# Designing a minibinder against a SnoaL-like protein

The target is a SnoaL-like domain-containing protein from Rhizorhabdus: MSDPHNLKLVERVIGAWKTRDSQVFFELFHHDVVYDDVPLGKVMKGHDQFREFYETSIVAFPDIAMTLVAATADAKAGGAEWTLSGTFTGETELLGKPTGKRFEIRGASFLRFEDGKISYLADYWDMVALSTQLGIGG

The starting binder has 67 residues: GEEEVLESFNSMNGDELRASYAKYSVENDRLAGSGEDPERHAAVKRFLIQLDFLIRVHAQAARQAAQ

Predicted structure:
Amino acid sequence: MSDPHNLKLVERVIGAWKTRDSQVFFELFHHDVVYDDVPLGKVMKGHDQFREFYETSIVAFPDIAMTLVAATADAKAGGAEWTLSGTFTGETELLGKPTGKRFEIRGASFLRFEDGKISYLADYWDMVALSTQLGIGG
Amino acid sequence: GEEEVLESFNSMNGDELRASYAKYSVENDRLAGSGEDPERHAAVKRFLIQLDFLIRVHAQAARQAAQ
């Protein structure tokens, strides 16, 4: 059974990436949220660890944006297809020196809900596509 | 220097990346145990972070080529 509240959470969390405001995420995330960036092998637990991850992403890509392609949600779980875009203009430990190149990649998320909030979010995306478009790794 | 080492990783193949990761992992463990050279320890941690990313990229590329 479709769940309109949870569907709106999916739509809002995807739209939050472009806001440059981590507080938008915390209105949607359970305080015990687990955010799993599967290709990177990084798991962020709670608001503070996600804030650090998001802020680092903004440093690398000040124009970062995620665009929703499709979404679904029921009372327990949800899914989203999206694109992520940005321009690599800031140095980070993970990506190194910026190349100034733009990227746009497709991805998907699996979500779980608790107490009217997102309690779990796993992102799946293509690391080769990202590294190739950004001009890193060869 | 540190920047030249980081730049060198971008030209390595998967085997070279894994060998470098193993080498710097040993150095990282030694530096963590001694506590005497925090600047070198921070640099080695940066090396490991970038090597891990590149190893994951190369592993995906190899898997895609096998399909």
């Amino acid at each position: 059974m479709s769940d309109p509240h949870n569907l709106k959470l999916v739509e809002r969390v995807i739209g939050a990436w472009k806001t440059r405001d981590s507080q938008v995420f915390f209105e949607l995330f359970h305080h015990d949220v687990v955010y799993d960036d599967v290709p990177l092998g990084k798991v962020m637990k709670g608001h503070d660890q996600f804030r650090e991850f998001y802020e680092t992403s903004i440093v690398a890509f000040p124009d970062i944006a995620m665009t929703l392609v499709a979404a679904t949600a029921d009372a327990k779980a949800g899914g989203a297809e999206w694109t992520l875009s940005g321009t690599f203009t800031g140095e980070t430990e993970l990506l190194g020196k910026p190349t100034g190149k733009r990227f746009e990649i497709r991805g998907a998320s699996f979500l779980r809900f608790e107490d009217g909030k997102i309690s779990y979010l796993a992102d799946y995306w293509d690391m080769v596509a990202l590294s190739t478009q950004l001009g890193i790794g060869g | 220097g540190e920047e030249e080492v980081l730049e060198s990783f971008n030209s390595m193949n998967g085997d070279e990346l894994r060998a470098s990761y193993a080498k710097y992992s040993v150095e990282n463990d030694r530096l963590a145990g001694s506590g005497e050279d925090p600047e070198r320890h921070a640099a080695v941690k940066r090396f490991l972070i970038q090597l891990d990313f590149l190893i994951r990229v190369h592993a995906q590329a190899a898997r895609q080529a096998a399909q």

The site is a hydrophobic patch built from target L40, L94, L95, M127, V128 and I136, with acidic E91, E93 and D126 around its rim. The binder lays its third helix across this patch, while its first helix reaches target K97, G137 and G138.

Every structure and effect here comes from computed predictions of the complex, with nothing measured experimentally. Each design is built from the reference, the best binder so far, and compared with it.

## The central patch and its neighbours

The first design is F53H/V57A. Binder F53 sits among target L40, L94, L95, M127 and I136, and binder V57 rests against target M127, V128 and S131. The pair is predicted to bind far worse, and no reliable complex emerges. A more polar ring and a shorter side chain probably leave the patch poorly covered.

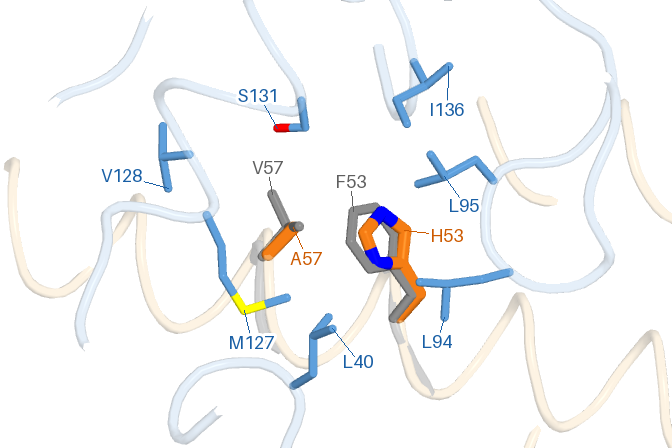
F53H/V57A laid onto the earlier pose, with old side chains in gray, new ones in orange, and target residues including L40, L94 and M127 in blue. In every panel, a dashed line is a polar contact in that particular model; the discussion ignores those that don't recur across predictions.

E3D/R56Y shortens a glutamate that touches target K97 and replaces an arginine lying against target L40 and M127. The predicted effect is strongly negative. The binder's placement becomes uncertain, so there are no contacts to show which mutation matters.

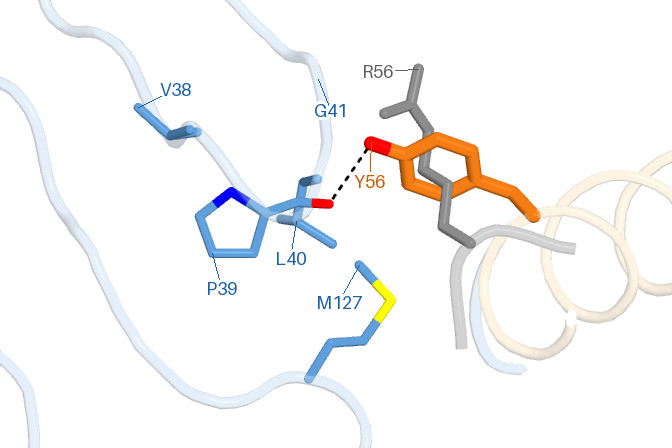
R56Y beside target P39, L40 and M127.

In E7R/N10A/Q64F, the most engaged of the old residues is N10, which hydrogen-bonds to the backbone of target G137 and G138. Binder E7 has no steady partner, and Q64 only grazes target D126 and V128. This design underperforms badly in silico and finds no convincing pose. Alanine cannot make the side-chain hydrogen bond to G137, which may contribute.

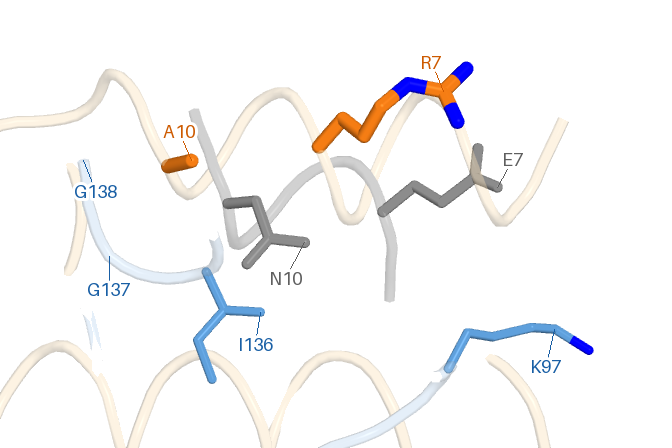
N10A and E7R with target K97, I136, G137 and G138.

I49H/V57Y changes two aliphatic residues on helix 3: I49, against target E93 and L94, and V57, against target M127, V128 and S131. By the model, it is far less likely to bind. Without a trustworthy structure, crowding by tyrosine and poorer packing by histidine are only guesses.

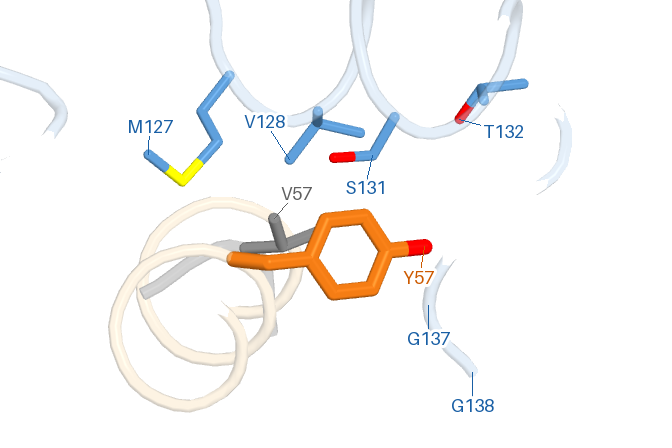
V57Y near target M127, V128 and S131.

Still working from the starting binder, N10K/Q50R/F53W alters N10 at target G137 and G138, F53 in the central patch, and Q50, which only brushes the target loop from E93 to G96. It is predicted to bind far better and becomes the reference.

Binder W53 keeps the phenylalanine's partners, reaches target L130 and hydrogen-bonds to target S131. Binder R50 hydrogen-bonds to the backbone of target L95 and K97, K10 does so to that of target G135, and both lean on target I136. Tryptophan offers a broader ring with an NH donor, and long basic side chains suit exposed backbone carbonyls. All three mutations plausibly help, though their shares cannot be separated.

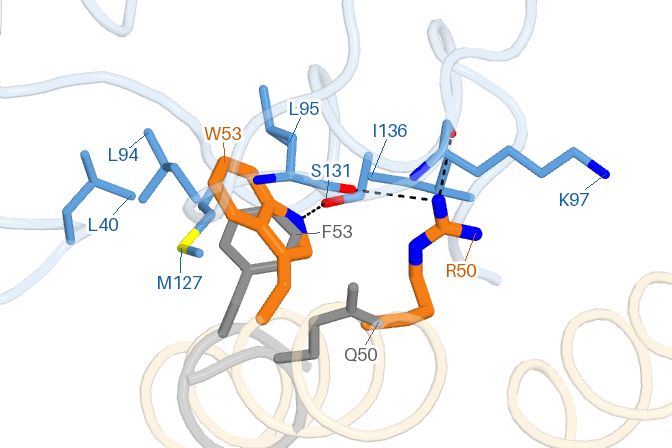
F53W and Q50R among target L40, L95, K97, M127, S131 and I136.

## Along the face of helix 3

Next comes I49K/R56H. Binder I49 now touches target E93, L95 and G96, while R56 hydrogen-bonds to the backbone of target L40 and lies against M127. The mutations are predicted to impair binding severely. K49 retains only E93, and H56 only M127. Placing a positive charge near a glutamate apparently does not make up for the lost packing and hydrogen bonding.

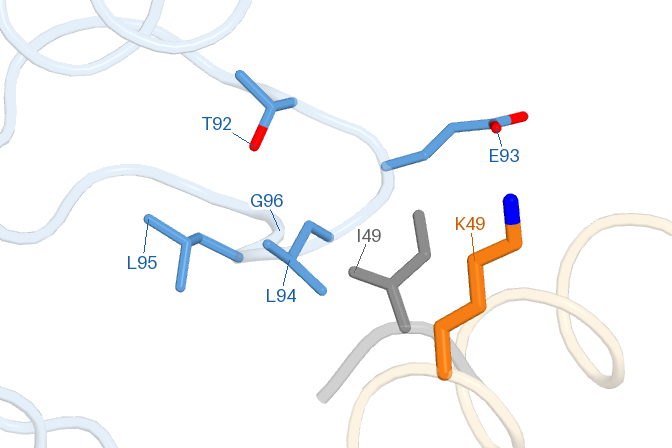
I49K beside the target loop from T92 to G96.

R50Q/R56H replaces both helix 3 arginines that bond to the target backbone, R50 at L95 and K97 and R56 at L40. It greatly underperforms the reference in silico, with no dependable pose. The shorter replacements may be unable to reach those carbonyls.

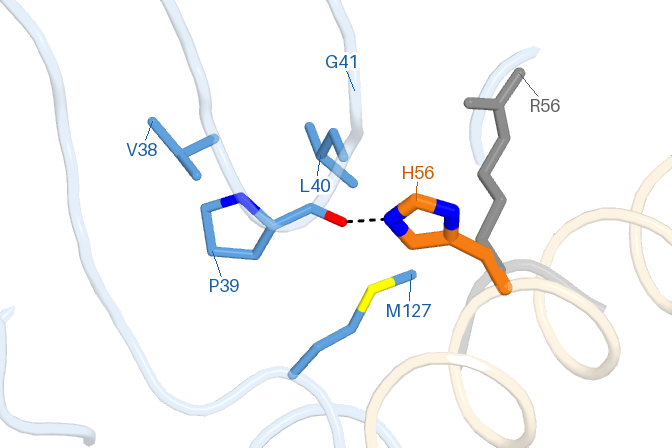
R56H with target P39, L40, G41 and M127.

K10S/W53Y/Q60V swaps the lysine bonded to target G135, the central tryptophan, and a glutamine that here skims target P39, W125 and M127. The predicted effect is negative. Y53 still hydrogen-bonds to target S131 but misses L130, S10 has no lasting contact, and V60 meets target V128. Tyrosine seems a partial substitute for tryptophan, although the other mutations blur the comparison.

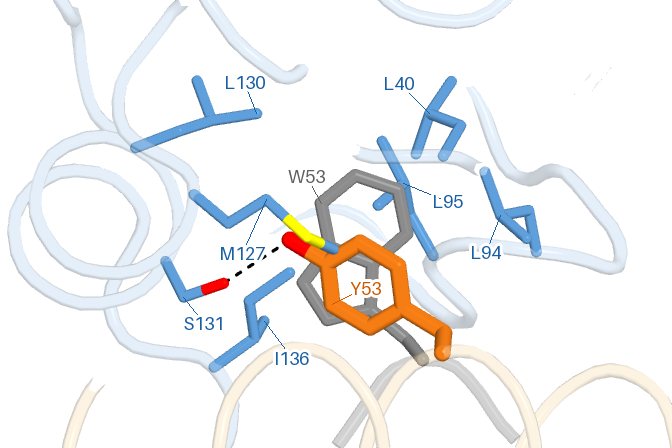
W53Y among target L40, M127, L130 and S131.

K10Y/W53I puts an aromatic ring where lysine meets target G135 to G137, and a branched aliphatic side chain where tryptophan covers the patch. The model makes this design far less likely to bind and cannot place it with confidence. Isoleucine probably spans too little of the patch, and its side chain has no donor for target S131.

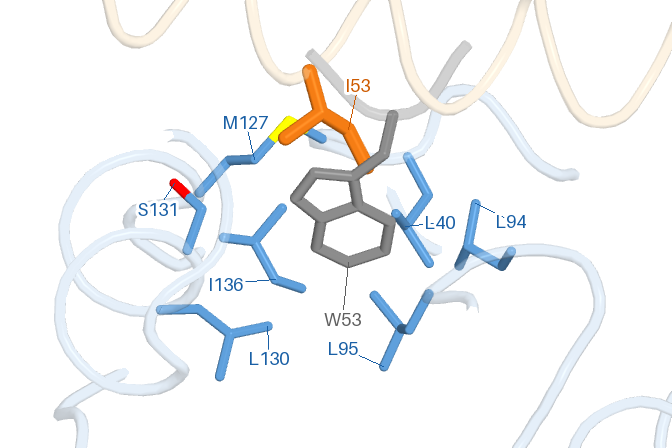
W53I with target L94, L95, M127 and S131.

## The rim and the centre

Y21F/K45R changes one residue on helix 2 and one on helix 3, neither in steady contact with the target. It is predicted to improve binding, and both mutations are carried forward. R45 forms a salt bridge with target E93, while binder R46 loses its bridge to target E91, and binder L54 now touches target G137. F21 stays out of contact, making the arginine the likelier contributor, though it is not tested alone.

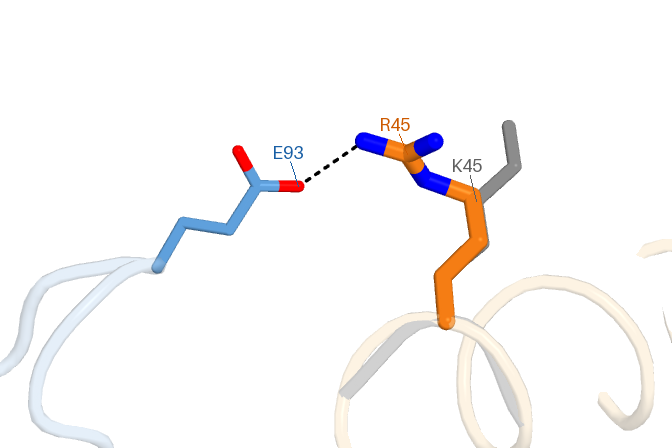
K45R and target E93, with the old binder laid onto the new pose.

E3Q/I49K/Q64N follows. Binder E3 rests on target K97, I49 on target E93 and L94, and Q64 lightly on target D126 and V128. This design is predicted to bind far worse. K49 keeps E93 but loses L94, Q3 hardly reaches K97, and N64 loses touch. Both designs with K49 give up a leucine contact, suggesting that this position needs hydrophobic bulk despite the nearby acid.

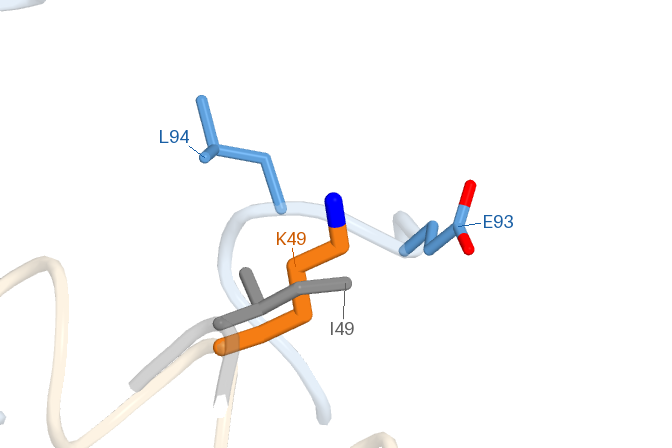
I49K next to target E93 and L94.

E36R/W53F combines a loop mutation that has no target partner with a return to phenylalanine in the central patch, where W53 bonds to target S131. The predicted effect is large and negative. R36 makes no steady contact, while F53 loses target L130 and S131. The bonds from binder K10 to target G135 and from R45 to target E93 also disappear. The smaller ring is the likelier cause, though the charge reversal could play a part.

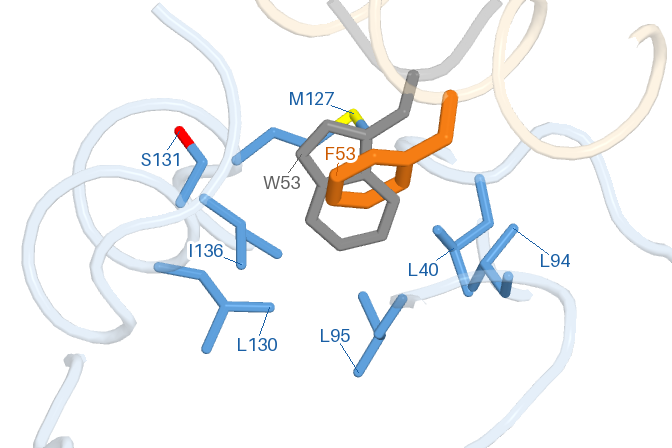
W53F among target L40, M127, L130, S131 and I136.

N28Y/Q64R replaces a helix 2 asparagine without steady target contact and the glutamine at the fringe of target D126 and V128. It outperforms the reference in silico and takes its place. R64 forms a salt bridge with D126, and binder Q60 trades its hydrogen bond to that aspartate for bonds to the backbone of target W125 and V128. Since Y28 finds no partner, the gain probably comes from arginine's reach and charge.

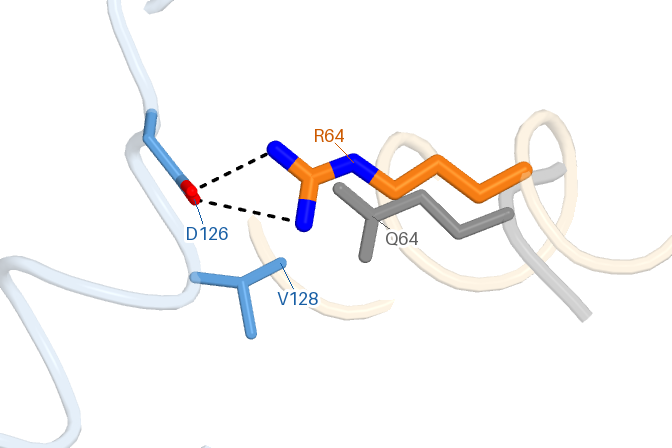
Q64R with target D126 and V128.

## The flanks of the patch

E3W/R56Y brings aromatic rings to E3, now only just reaching target K97, and R56, which bonds to the backbone of target L40 and lies along L40 and M127. It is predicted to impair binding greatly. W3 has no stable contact. Y56 keeps the arginine's packing partners and shifts its hydrogen bond to the backbone of target P39. Elsewhere, binder I49 loses target L94 and Q60 loses its bond to target W125, but the contacts do not clearly explain so large a drop.

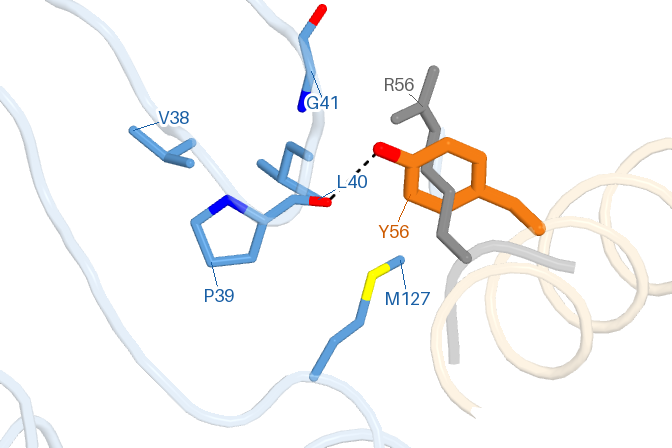
R56Y alongside target V38, P39, L40 and M127.

L54V/V57I trims the leucine touching target G137 and enlarges the valine against target M127, V128 and S131. By the model, the result is much less likely to bind. The binder adopts a different pose, with V54 out of contact and I57 against target L40. The fit here may be too close even for chemically conservative swaps.

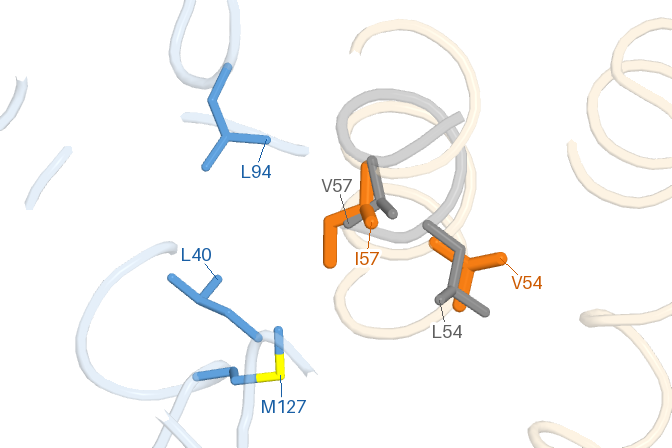
V57I and L54V with target L40, L94 and M127, the old binder laid onto the new pose.

E3S/R45K changes the glutamate grazing target K97 and the arginine paired with target E93. Predicted binding is essentially unchanged, and the reference stays. S3 makes no steady contact, while K45 keeps the salt bridge. Either basic residue appears to serve in this background, a reason for caution in crediting the earlier Y21F/K45R gain to arginine alone.

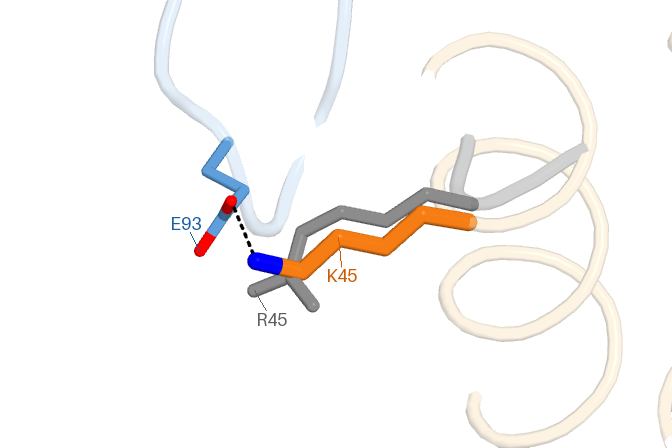
R45K beside target E93.

## What this target wants

The best design is the one made by N28Y/Q64R. It carries N10K/Y21F/N28Y/K45R/Q50R/F53W/Q64R in all and is predicted to bind far better than the start.

Its sequence is: GEEEVLESFKSMNGDELRASFAKYSVEYDRLAGSGEDPERHAAVRRFLIRLDWLIRVHAQAARRAAQ

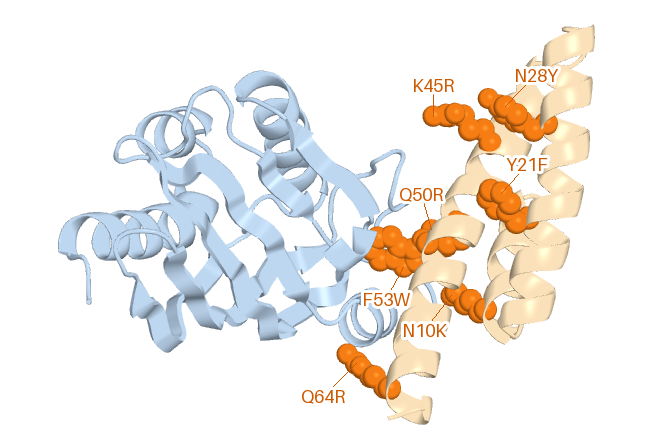
The final complex, with the target in pale blue, the binder in pale orange and side chains that differ from the start as orange spheres.

The predictions favor a helix with tryptophan at binder position 53, covering the hydrophobic patch and hydrogen-bonding to target S131, with aliphatic I49, L54 and V57 around it. They also favor long hydrogen-bond donors facing the target's backbone: binder K10, R50, R56 and Q60. At the acidic rim, they favor arginine or lysine at binder position 45 for target E93, and arginine at 64 for target D126. Binder F21 and Y28 have no evident interface role, and position 3 appears to contribute little.

Designs fare worse in silico when they shrink position 53, put histidine or lysine at 49, replace R56 with a ring, or resize V57. Because every mutation comes with others, these preferences are inferences, firmest where several designs point the same way.